Interviewer: The target is type-4 uracil-DNA glycosylase from bacteria.
Target sequence: MELGCRASSWTDVLDLSDLPHCTRCQLSTTRQRVVVGSGPARATLVVVGEAPGRSEDEGGEPFVGRSGQLLTRLIVDELHLEREDYFITNVVKCRPPANRTPTAVEIATCRPWLEEQLALFSRALVLGVGNTAGRALFGYRGSLASVRGRVFATGVARGLVTFHPAAALRGGPSVVEMMREDLQRLRELRETS
Starting binder: QPFMSLSPERKVRVLGRAYQSGDPEILRDVAEFLDSAEVFERLRRAKTVEEVRRIAREYLAAQ

Predicted complex (target, then binder):
């Protein structure tokens, strides 16, 4: 019965009993809760951001603020996927104090969780959102501007990177259009792969 | 592939999670990287996640 209905999110069906109580890095001392991720159990797109923000830390769901709403809209527009159609998570699962960028140590310490999540989505393409997420996923050097448009295929993930939607909220229509271009490239990759 | 880059112990853990999802297609998608139809059929028939872990552990130890 309970497993005969498709779960609405990975947190409902995964044995993640250790992750919500994780104390591997110092972020565990300042978070309100671990933000594991959410989405369908068998997603063909996984969206990976940098870290939970305040709203995410308080509510336990990824990408619920203004920047997440912008990204959701762009994904509907360019990929024809609703919020419920893809899996969303972050490179680190706990909110850094004051929303600072997570440190390299925090990212490396949290990385085994991300790797095991990505292994469950063996057929999915991955969209890295922002430079921190992109570097963690794909291991490139340099700016996001220098690598956007490239198709990455690593042992961890295959996919693309785009700007974080917070950058589009600050940078306006030109950044939004660049994000649309990246999503159009992702659509093409999904169709030809 | 992310699964292929994992240590054997982490592969066992991921296979357990795929089983616990309740979706047999998730288990198939992950288990196909083991490249053994026999092991997949044993995993599919398992009644508990501990049985899945045991089967996976035995197979990966033999590799």
């Amino acid at each position: 019965m309970e497993l005969g209905c498709r779960a609405s999110s990975w947190t409902d069906v995964l044995d993640l009993s250790d992750l919500p109580h994780c104390t591997r890095c110092q972020l565990s001392t300042t978070r309100q809760r671990v933000v594991v991720g959410s989405g369908p159990a068998r997603a063909t797109l996984v969206v990976v951001g940098e870290a939970p923000g305040r709203s995410e830390d308080e509510g336990g769901e990824p990408f619920v603020g203004r920047s997440g709403q912008l990204l959701t809209r762009l994904i509907v527009d360019e990929l024809h996927l609703e919020r419920e159609d893809y899996f969303i998570t972050n490179v680190v699962k706990c909110r850094p104090p004051a929303n600072r960028t997570p440190t390299a140590v925090e990212i490396a310490t949290c990385r085994p969780w991300l790797e095991e999540q990505l292994a469950l989505f063996s057929r999915a393409l991955v969209l890295g959102v922002g430079n921190t997420a992109g570097r963690a996923l794909f291991g490139y050097r340099g700016s996001l501007a220098s690598v956007r448009g490239r198709v990455f295929a690593t042992g961890v993930a295959r996919g693309l990177v785009t700007f974080h939607p917070a950058a589009a909220l600050r940078g306006g229509p030109s950044v939004v259009e660049m994000m649309r271009e990246d999503l159009q490239r992702l659509r093409e990759l999904r169709e030809t792969s | 592939q992310p699964f292929m880059s994992l240590s054997p112990e982490r592969k066992v853990r991921v296979l357990g999670r795929a089983y616990q999802s309740g979706d047999p297609e998730i288990l198939r998608d992950v288990a196909e990287f083991l490249d053994s139809a026999e092991v997949f059929e044993r995993l599919r028939r398992a009644k508990t996640v501990e049985e899945v872990r045991r089967i996976a552990r035995e197979y990966l130890a033999a590799q």
Every effect discussed here rests on how a structure prediction model scores the interface, so structures and outcomes alike are computed, not measured. The starting binder is the first template. Candidate one carries three swaps: arginine 10 to glutamine and arginine 17 to valine, both on the binder's first helix, and leucine 34 to tyrosine on its second. Briefly, this trio and binding?

Designer: Predicted to improve it, so all three swaps enter the template. Arg10 forms salt bridges with the target's Glu115 and Glu116; Gln10 keeps hydrogen bonds to both. Arg17 gives up a salt bridge with Glu116 and a hydrogen bond to the backbone of Asp15, while Val17 rests against Val13, Leu16 and Leu120. A nonpolar side chain plausibly suits that greasy patch better. Residue 34 has no steady target contact before or after. The binder also shifts in its predicted pose, and the swaps come together, so none can claim the credit.

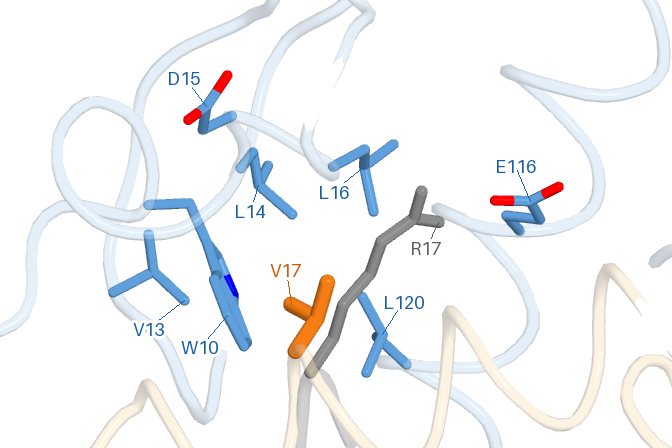
Arginine 17 to valine, with the old side chain in gray, the new one in orange and target residues including Val13, Leu16, Glu116 and Leu120 in blue. Dashes in these pictures mark polar contacts in a single prediction; a bond that most other predictions lack is treated as absent in the text.

Interviewer: Next, phenylalanine 3 to proline, in the loop that leads into the first helix. Is the proline variant going to bind the target worse?

Designer: No, far better, by prediction, and Pro3 joins the template. Phe3 hardly meets the target, grazing only Ala119. Pro3 sits against Thr154, and the pose shifts around it: the backbone of Pro2 now hydrogen-bonds to Arg111, and Met4 reaches Arg111 and Leu114. Pro2 pays for this by leaving Leu118, Ala119 and Val156. Perhaps the smaller residue lets the loop settle closer to the target.

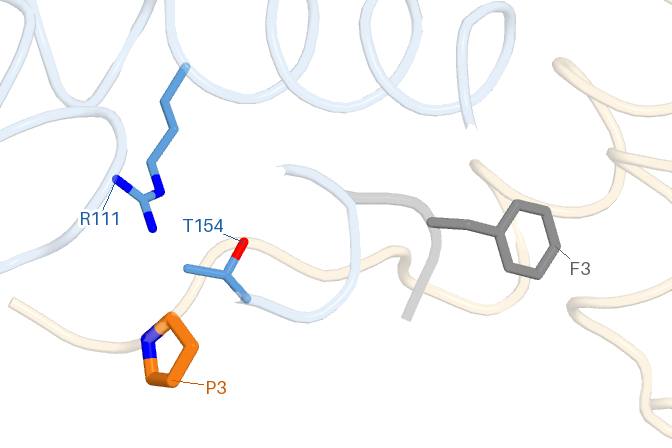
Phenylalanine 3 to proline, with the old binder laid onto the new pose and the target's Arg111 and Thr154 shown.

Interviewer: Now aspartate 29 to glutamine, on the second helix. Summarise the binding consequence of this variant for the target.

Designer: Essentially unaltered binding is predicted, so the template stays as it is. Asp29 forms a salt bridge with the target's Arg123. Gln29 still lies against that arginine but has no charge to offer it. Meanwhile the binder's Glu25 turns from Arg42 to Arg123, and that replacement charge may be why the loss costs so little.

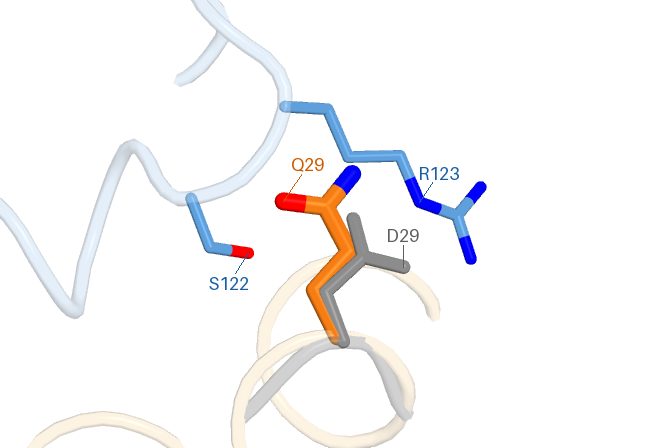
Aspartate 29 to glutamine, beside the target's Ser122 and Arg123.

Interviewer: The next candidate has three swaps: methionine 4 to leucine in the first loop, serine 21 to phenylalanine at the end of the first helix, and glutamate 25 to aspartate at the start of the second. Would it be possible for you to tell me how binding shifts, if at all?

Designer: It shifts sharply downward in the prediction, and the template is kept. Leu4 still touches Arg111, Glu115 and Leu137, but it loses Leu114 and the backbone-to-backbone hydrogen bond that Met4 makes with Gly155. Phe21 gains contact with Trp10, Val13 and Ala41, where Ser21 has little. Asp25 keeps the salt bridge with Arg42. The lost backbone bond may contribute, but the contacts don't account for so large a drop, and nothing here separates the three swaps.

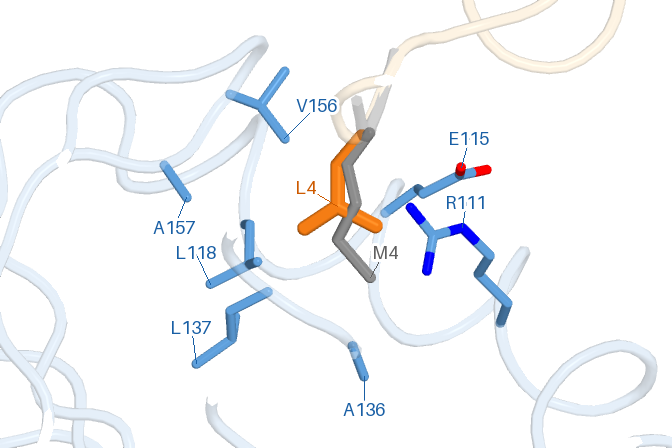
Methionine 4 to leucine, among target residues including Arg111, Glu115, Leu137 and Val156.

Interviewer: Arginine 28 to asparagine, on the second helix. Is that likely to make the binder stickier toward the target?

Designer: No, likely about the same, according to the prediction, so the template doesn't change. Arg28 sits near the target's Arg123, positive beside positive. Asn28 removes that clash of charge but makes no steady contact of its own. Presumably the repulsion is too weak at this spot for its removal to matter.

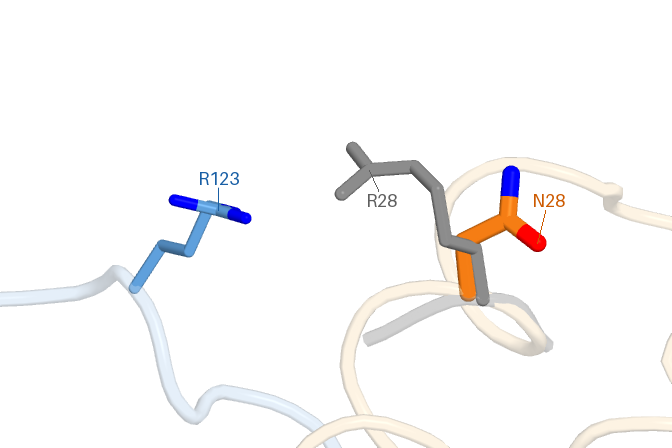
Arginine 28 to asparagine, near the target's Arg123.

Interviewer: Another three together: leucine 6 to methionine in the first loop, with arginine 28 to tyrosine and phenylalanine 33 to glutamine on the second helix. Briefly, these swaps and binding?

Designer: Predicted to impair it; the template stands. Met6 keeps Leu6's contacts with Glu115, Ala119 and Val156 and adds Glu116. Tyr28 finds no steady partner. Phe33 lies against Ala119, Ser122 and Val156, whereas Gln33 only grazes Ser122. Losing that aromatic surface is a likely contributor, though Gln10 also drops its hydrogen bond to the backbone of Pro112, and the swaps are not tested apart.

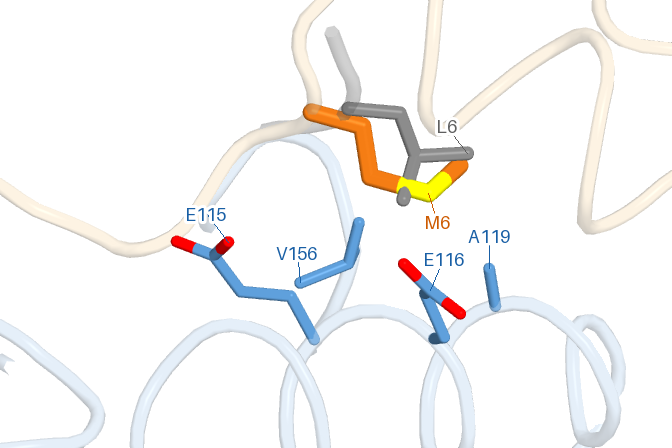
Leucine 6 to methionine, with the target's Glu115, Glu116, Ala119 and Val156.

Interviewer: Proline 2 to serine in the loop, plus aspartate 29 to glutamate and glutamate 32 to tyrosine on the second helix. Is this triple variant going to bind the target worse?

Designer: Yes, far worse, by prediction, and the template is retained. In the template, Pro2's backbone hydrogen-bonds to Arg111, while Asp29 and Glu32 both form salt bridges with Arg123. For the variant, the model can't settle on a reliable placement, so there are no new contacts to interpret. Tyr32 does remove a negative charge that faces a positive residue, which may hurt, but the blame can't be divided among the three.

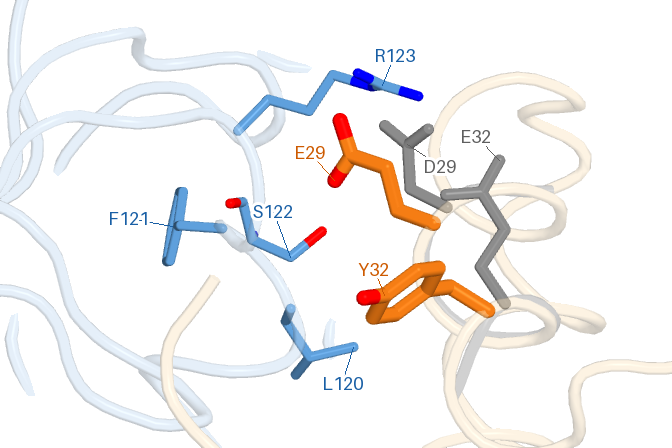
Aspartate 29 to glutamate and glutamate 32 to tyrosine, laid onto the earlier design's pose near the target's Ser122 and Arg123.

Interviewer: Arginine 13 to tyrosine, a single swap midway along the first helix. Summarise the binding consequence of this variant for the target.

Designer: Strongly reduced binding is predicted, so Arg13 remains in the template. Its side chain forms a salt bridge with the target's Glu116. Tyrosine carries no positive charge to pair with that glutamate, which probably explains much of the loss. The variant's placement is too uncertain to show what Tyr13 would touch instead.

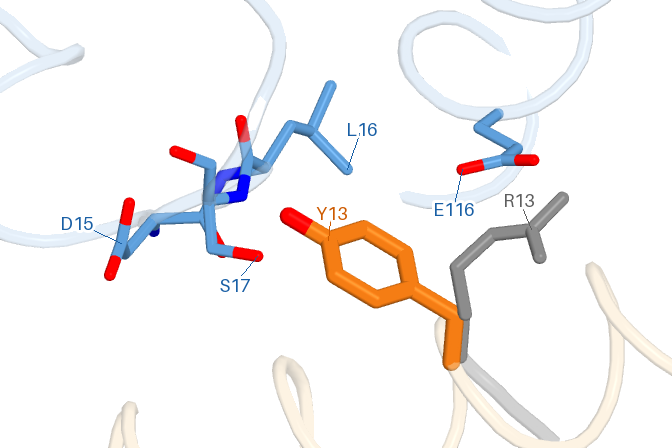
Arginine 13 to tyrosine, laid onto the earlier design's pose with target residues including Asp15, Leu16 and Glu116.

Interviewer: Back to the first loop, with leucine 6 to glutamate. Would it be possible for you to tell me how binding shifts, if at all?

Designer: It shifts far downward in the prediction, and the template keeps Leu6. That leucine nestles against Glu115, Ala119 and Val156. A glutamate there would bring a negative charge to nonpolar neighbours and to a residue that is itself negative, which is a likely reason for the drop. Again, the model gives no dependable pose for the variant.

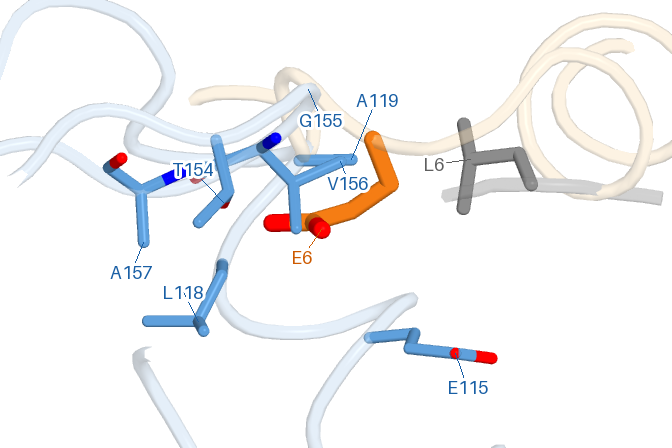
Leucine 6 to glutamate, laid onto the earlier design's pose near target residues including Glu115, Ala119 and Val156.

Interviewer: Aspartate 35 to phenylalanine, near the end of the second helix. Is it likely to make the binder stickier toward the target?

Designer: Yes, likely stickier, the prediction says, and Phe35 enters the template. Yet neither Asp35 nor Phe35 has a steady target contact. The change appears next door: Tyr34 now lies against Ala119 and Val156, and its side chain hydrogen-bonds to the backbone of Gly155. Phe33 gives up Ala119 and Val156 in exchange. The benefit therefore looks indirect, and the contacts don't show how Phe35 brings it about.

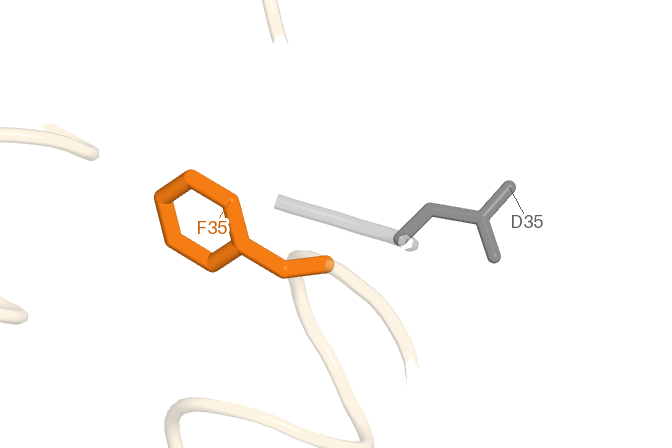
Aspartate 35 to phenylalanine, with no target residue close enough to be drawn.

Interviewer: Aspartate 29 to glutamate again, now alone and on the updated template. Briefly, this swap and binding?

Designer: Predicted to impair it, so Asp29 stays in the template. Here Asp29 forms a salt bridge with Arg123, and its backbone hydrogen-bonds to Ser122. Glu29 still touches Arg123, but both of those bonds disappear. The charge is the same, so the longer side chain may simply fit less well. Length can't be the whole story, though, since the similarly long glutamine looks neutral on an earlier template.

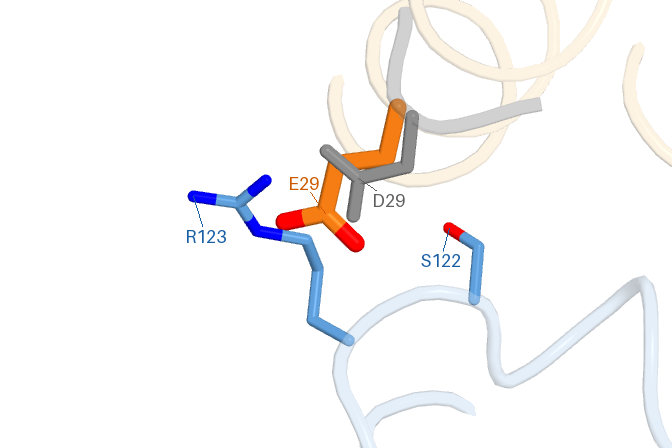
Aspartate 29 to glutamate, beside the target's Ser122 and Arg123.

Interviewer: Valine 14 to lysine, on the first helix. Is the lysine variant going to bind the target worse?

Designer: Yes, far worse, by prediction, and the template holds on to Val14. The valine rests against Glu116, Ala119 and Leu120. Lysine might be expected to welcome the glutamate, but it also puts a charge beside alanine and leucine, and that mismatch is the likelier problem. No trustworthy pose emerges for the variant, so Lys14's own contacts remain unknown.

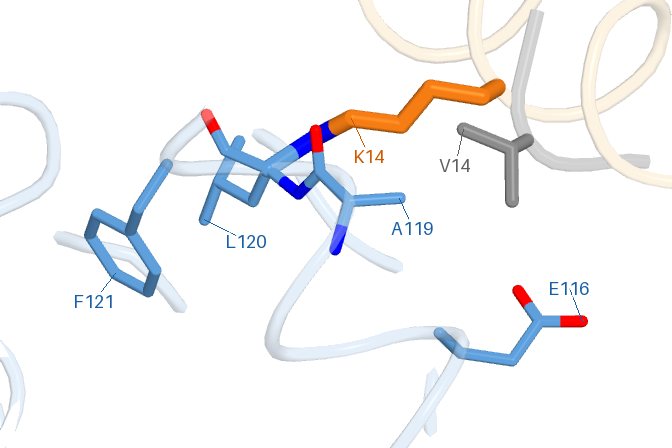
Valine 14 to lysine, with the target's Glu116, Ala119, Leu120 and Phe121.

Interviewer: Valine 30 to glutamine, on the second helix. Summarise the binding consequence of this variant for the target.

Designer: Much reduced binding is predicted; the template is unchanged. Val30 sits against Leu120. Gln30 instead gains hydrogen bonds to Leu120's backbone and to Ser122, which sounds like a bargain. But Val14 loses its contacts with Glu116 and Leu120, and Gln10 no longer rests against Glu116. A polar side chain probably fits poorly in this nonpolar spot, and the new bonds don't make up for it.

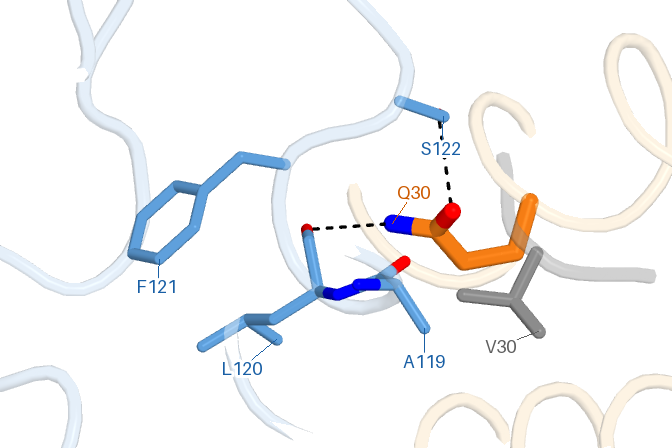
Valine 30 to glutamine, near the target's Ala119, Leu120, Phe121 and Ser122.

Interviewer: Glutamine 10 to asparagine, on the first helix. Would it be possible for you to tell me how binding shifts, if at all?

Designer: It shifts far downward in the prediction, so Gln10 stays in the template. Gln10 hydrogen-bonds to both Glu115 and Glu116. Asparagine has the same chemical group on a shorter side chain, and it only brushes Glu115, so reach is the likely issue. Other contacts slip too, including Tyr34's hydrogen bond to the backbone of Gly155.

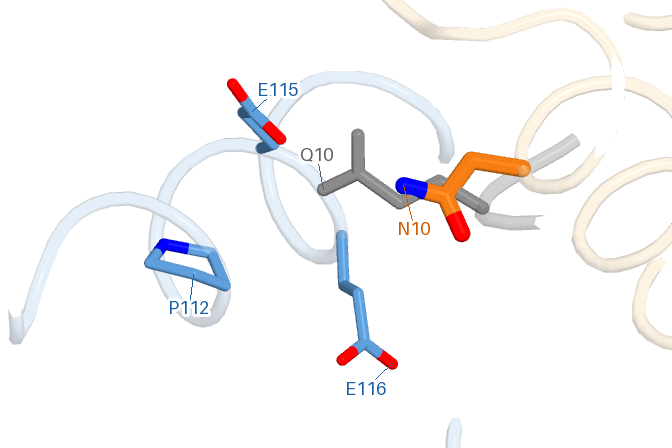
Glutamine 10 to asparagine, with the target's Pro112, Glu115 and Glu116.

Interviewer: Tyrosine 34 to phenylalanine, on the second helix. Is it likely to make the binder stickier toward the target?

Designer: No, likely less sticky, as predicted, and the template keeps Tyr34. Phe34 still lies against Ala119 and Val156, but without the hydroxyl it can't hydrogen-bond to the backbone of Gly155. That missing bond is the simplest explanation, although Met4's backbone bonds to Thr154 and Gly155 rearrange as well.

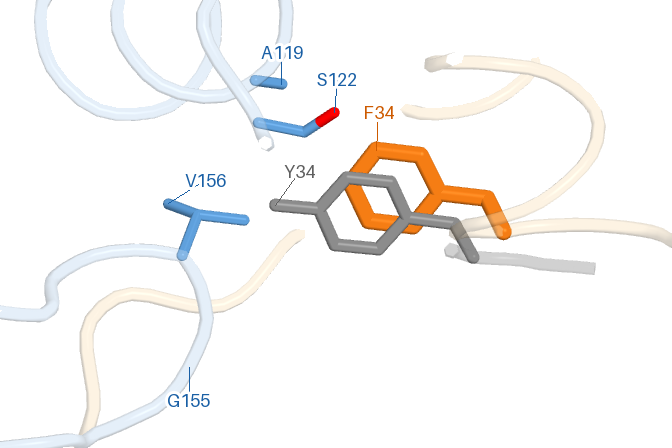
Tyrosine 34 to phenylalanine, beside the target's Ala119, Ser122, Gly155 and Val156.

Interviewer: Three swaps once more: serine 5 to isoleucine in the first loop, serine 21 to alanine at the end of the first helix, and aspartate 23 to proline in the loop between the helices. Briefly, this combination and binding?

Designer: Predicted to impair it badly, so the template stands. Ser5 and Ile5 both make only slight contact, and Ala21 keeps Ser21's place against Val13. Asp23 forms a salt bridge with Arg42 that proline can't make. Asp29 picks up Arg42 instead, evidently without rescuing the candidate. Losing the charge at 23 is a plausible factor, but the swaps remain unseparated.

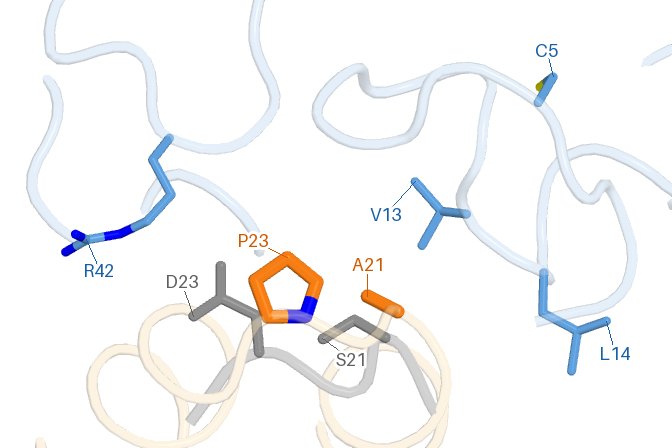
Serine 21 to alanine and aspartate 23 to proline, with the target's Cys5, Val13, Leu14 and Arg42.

Interviewer: So which design finishes as the overall best?

Designer: The current template, with Pro3, Gln10, Val17, Tyr34 and Phe35, which is predicted to bind far better than the starting binder.
Final binder: QPPMSLSPEQKVRVLGVAYQSGDPEILRDVAEFYFSAEVFERLRRAKTVEEVRRIAREYLAAQ

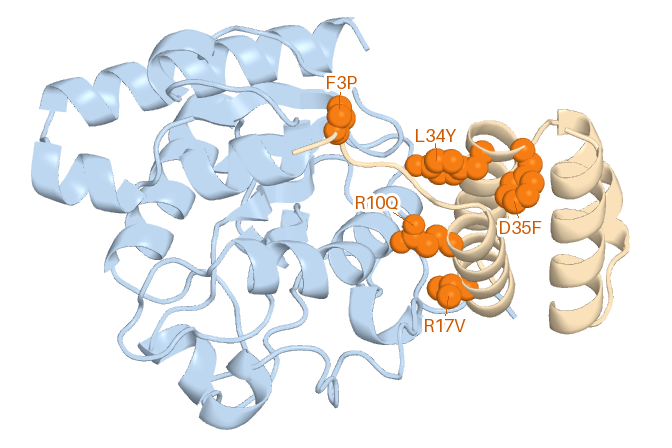
The whole final complex, with the target in pale blue, the binder in pale orange and the side chains that differ from the start as orange spheres.

Interviewer: What does this target want from a binder?

Designer: The predictions favor a nonpolar core ringed by well-matched polar contacts. Facing Ala119, Leu120 and Val156, positions 6, 14 and 30 want nonpolar side chains: glutamate at 6, lysine at 14 and glutamine at 30 all score far worse. Valine at 17 fits the same pattern, though it arrives alongside other swaps.

Around Glu115 and Glu116, position 13 favors a positive charge, and position 10 favors glutamine, with asparagine apparently too short. In the first loop, proline at 3 is strongly favored, with neighbouring backbone bonds to Arg111, Thr154 and Gly155 worth preserving. Position 34 favors tyrosine, which offers both an aromatic face and a hydroxyl. Phenylalanine at 35 helps without touching the target.

Near Arg42 and Arg123, acids at 23, 25, 29 and 32 make sensible partners, but the evidence is softer. At 29, glutamine looks neutral and glutamate worse, while changes at 23, 25 and 32 are only tried in combinations. Position 28 tolerates asparagine.

What to avoid, then, is charge or polarity against the nonpolar patch, a side chain too short to reach the glutamates, and the assumption that a new hydrogen bond always repays lost packing.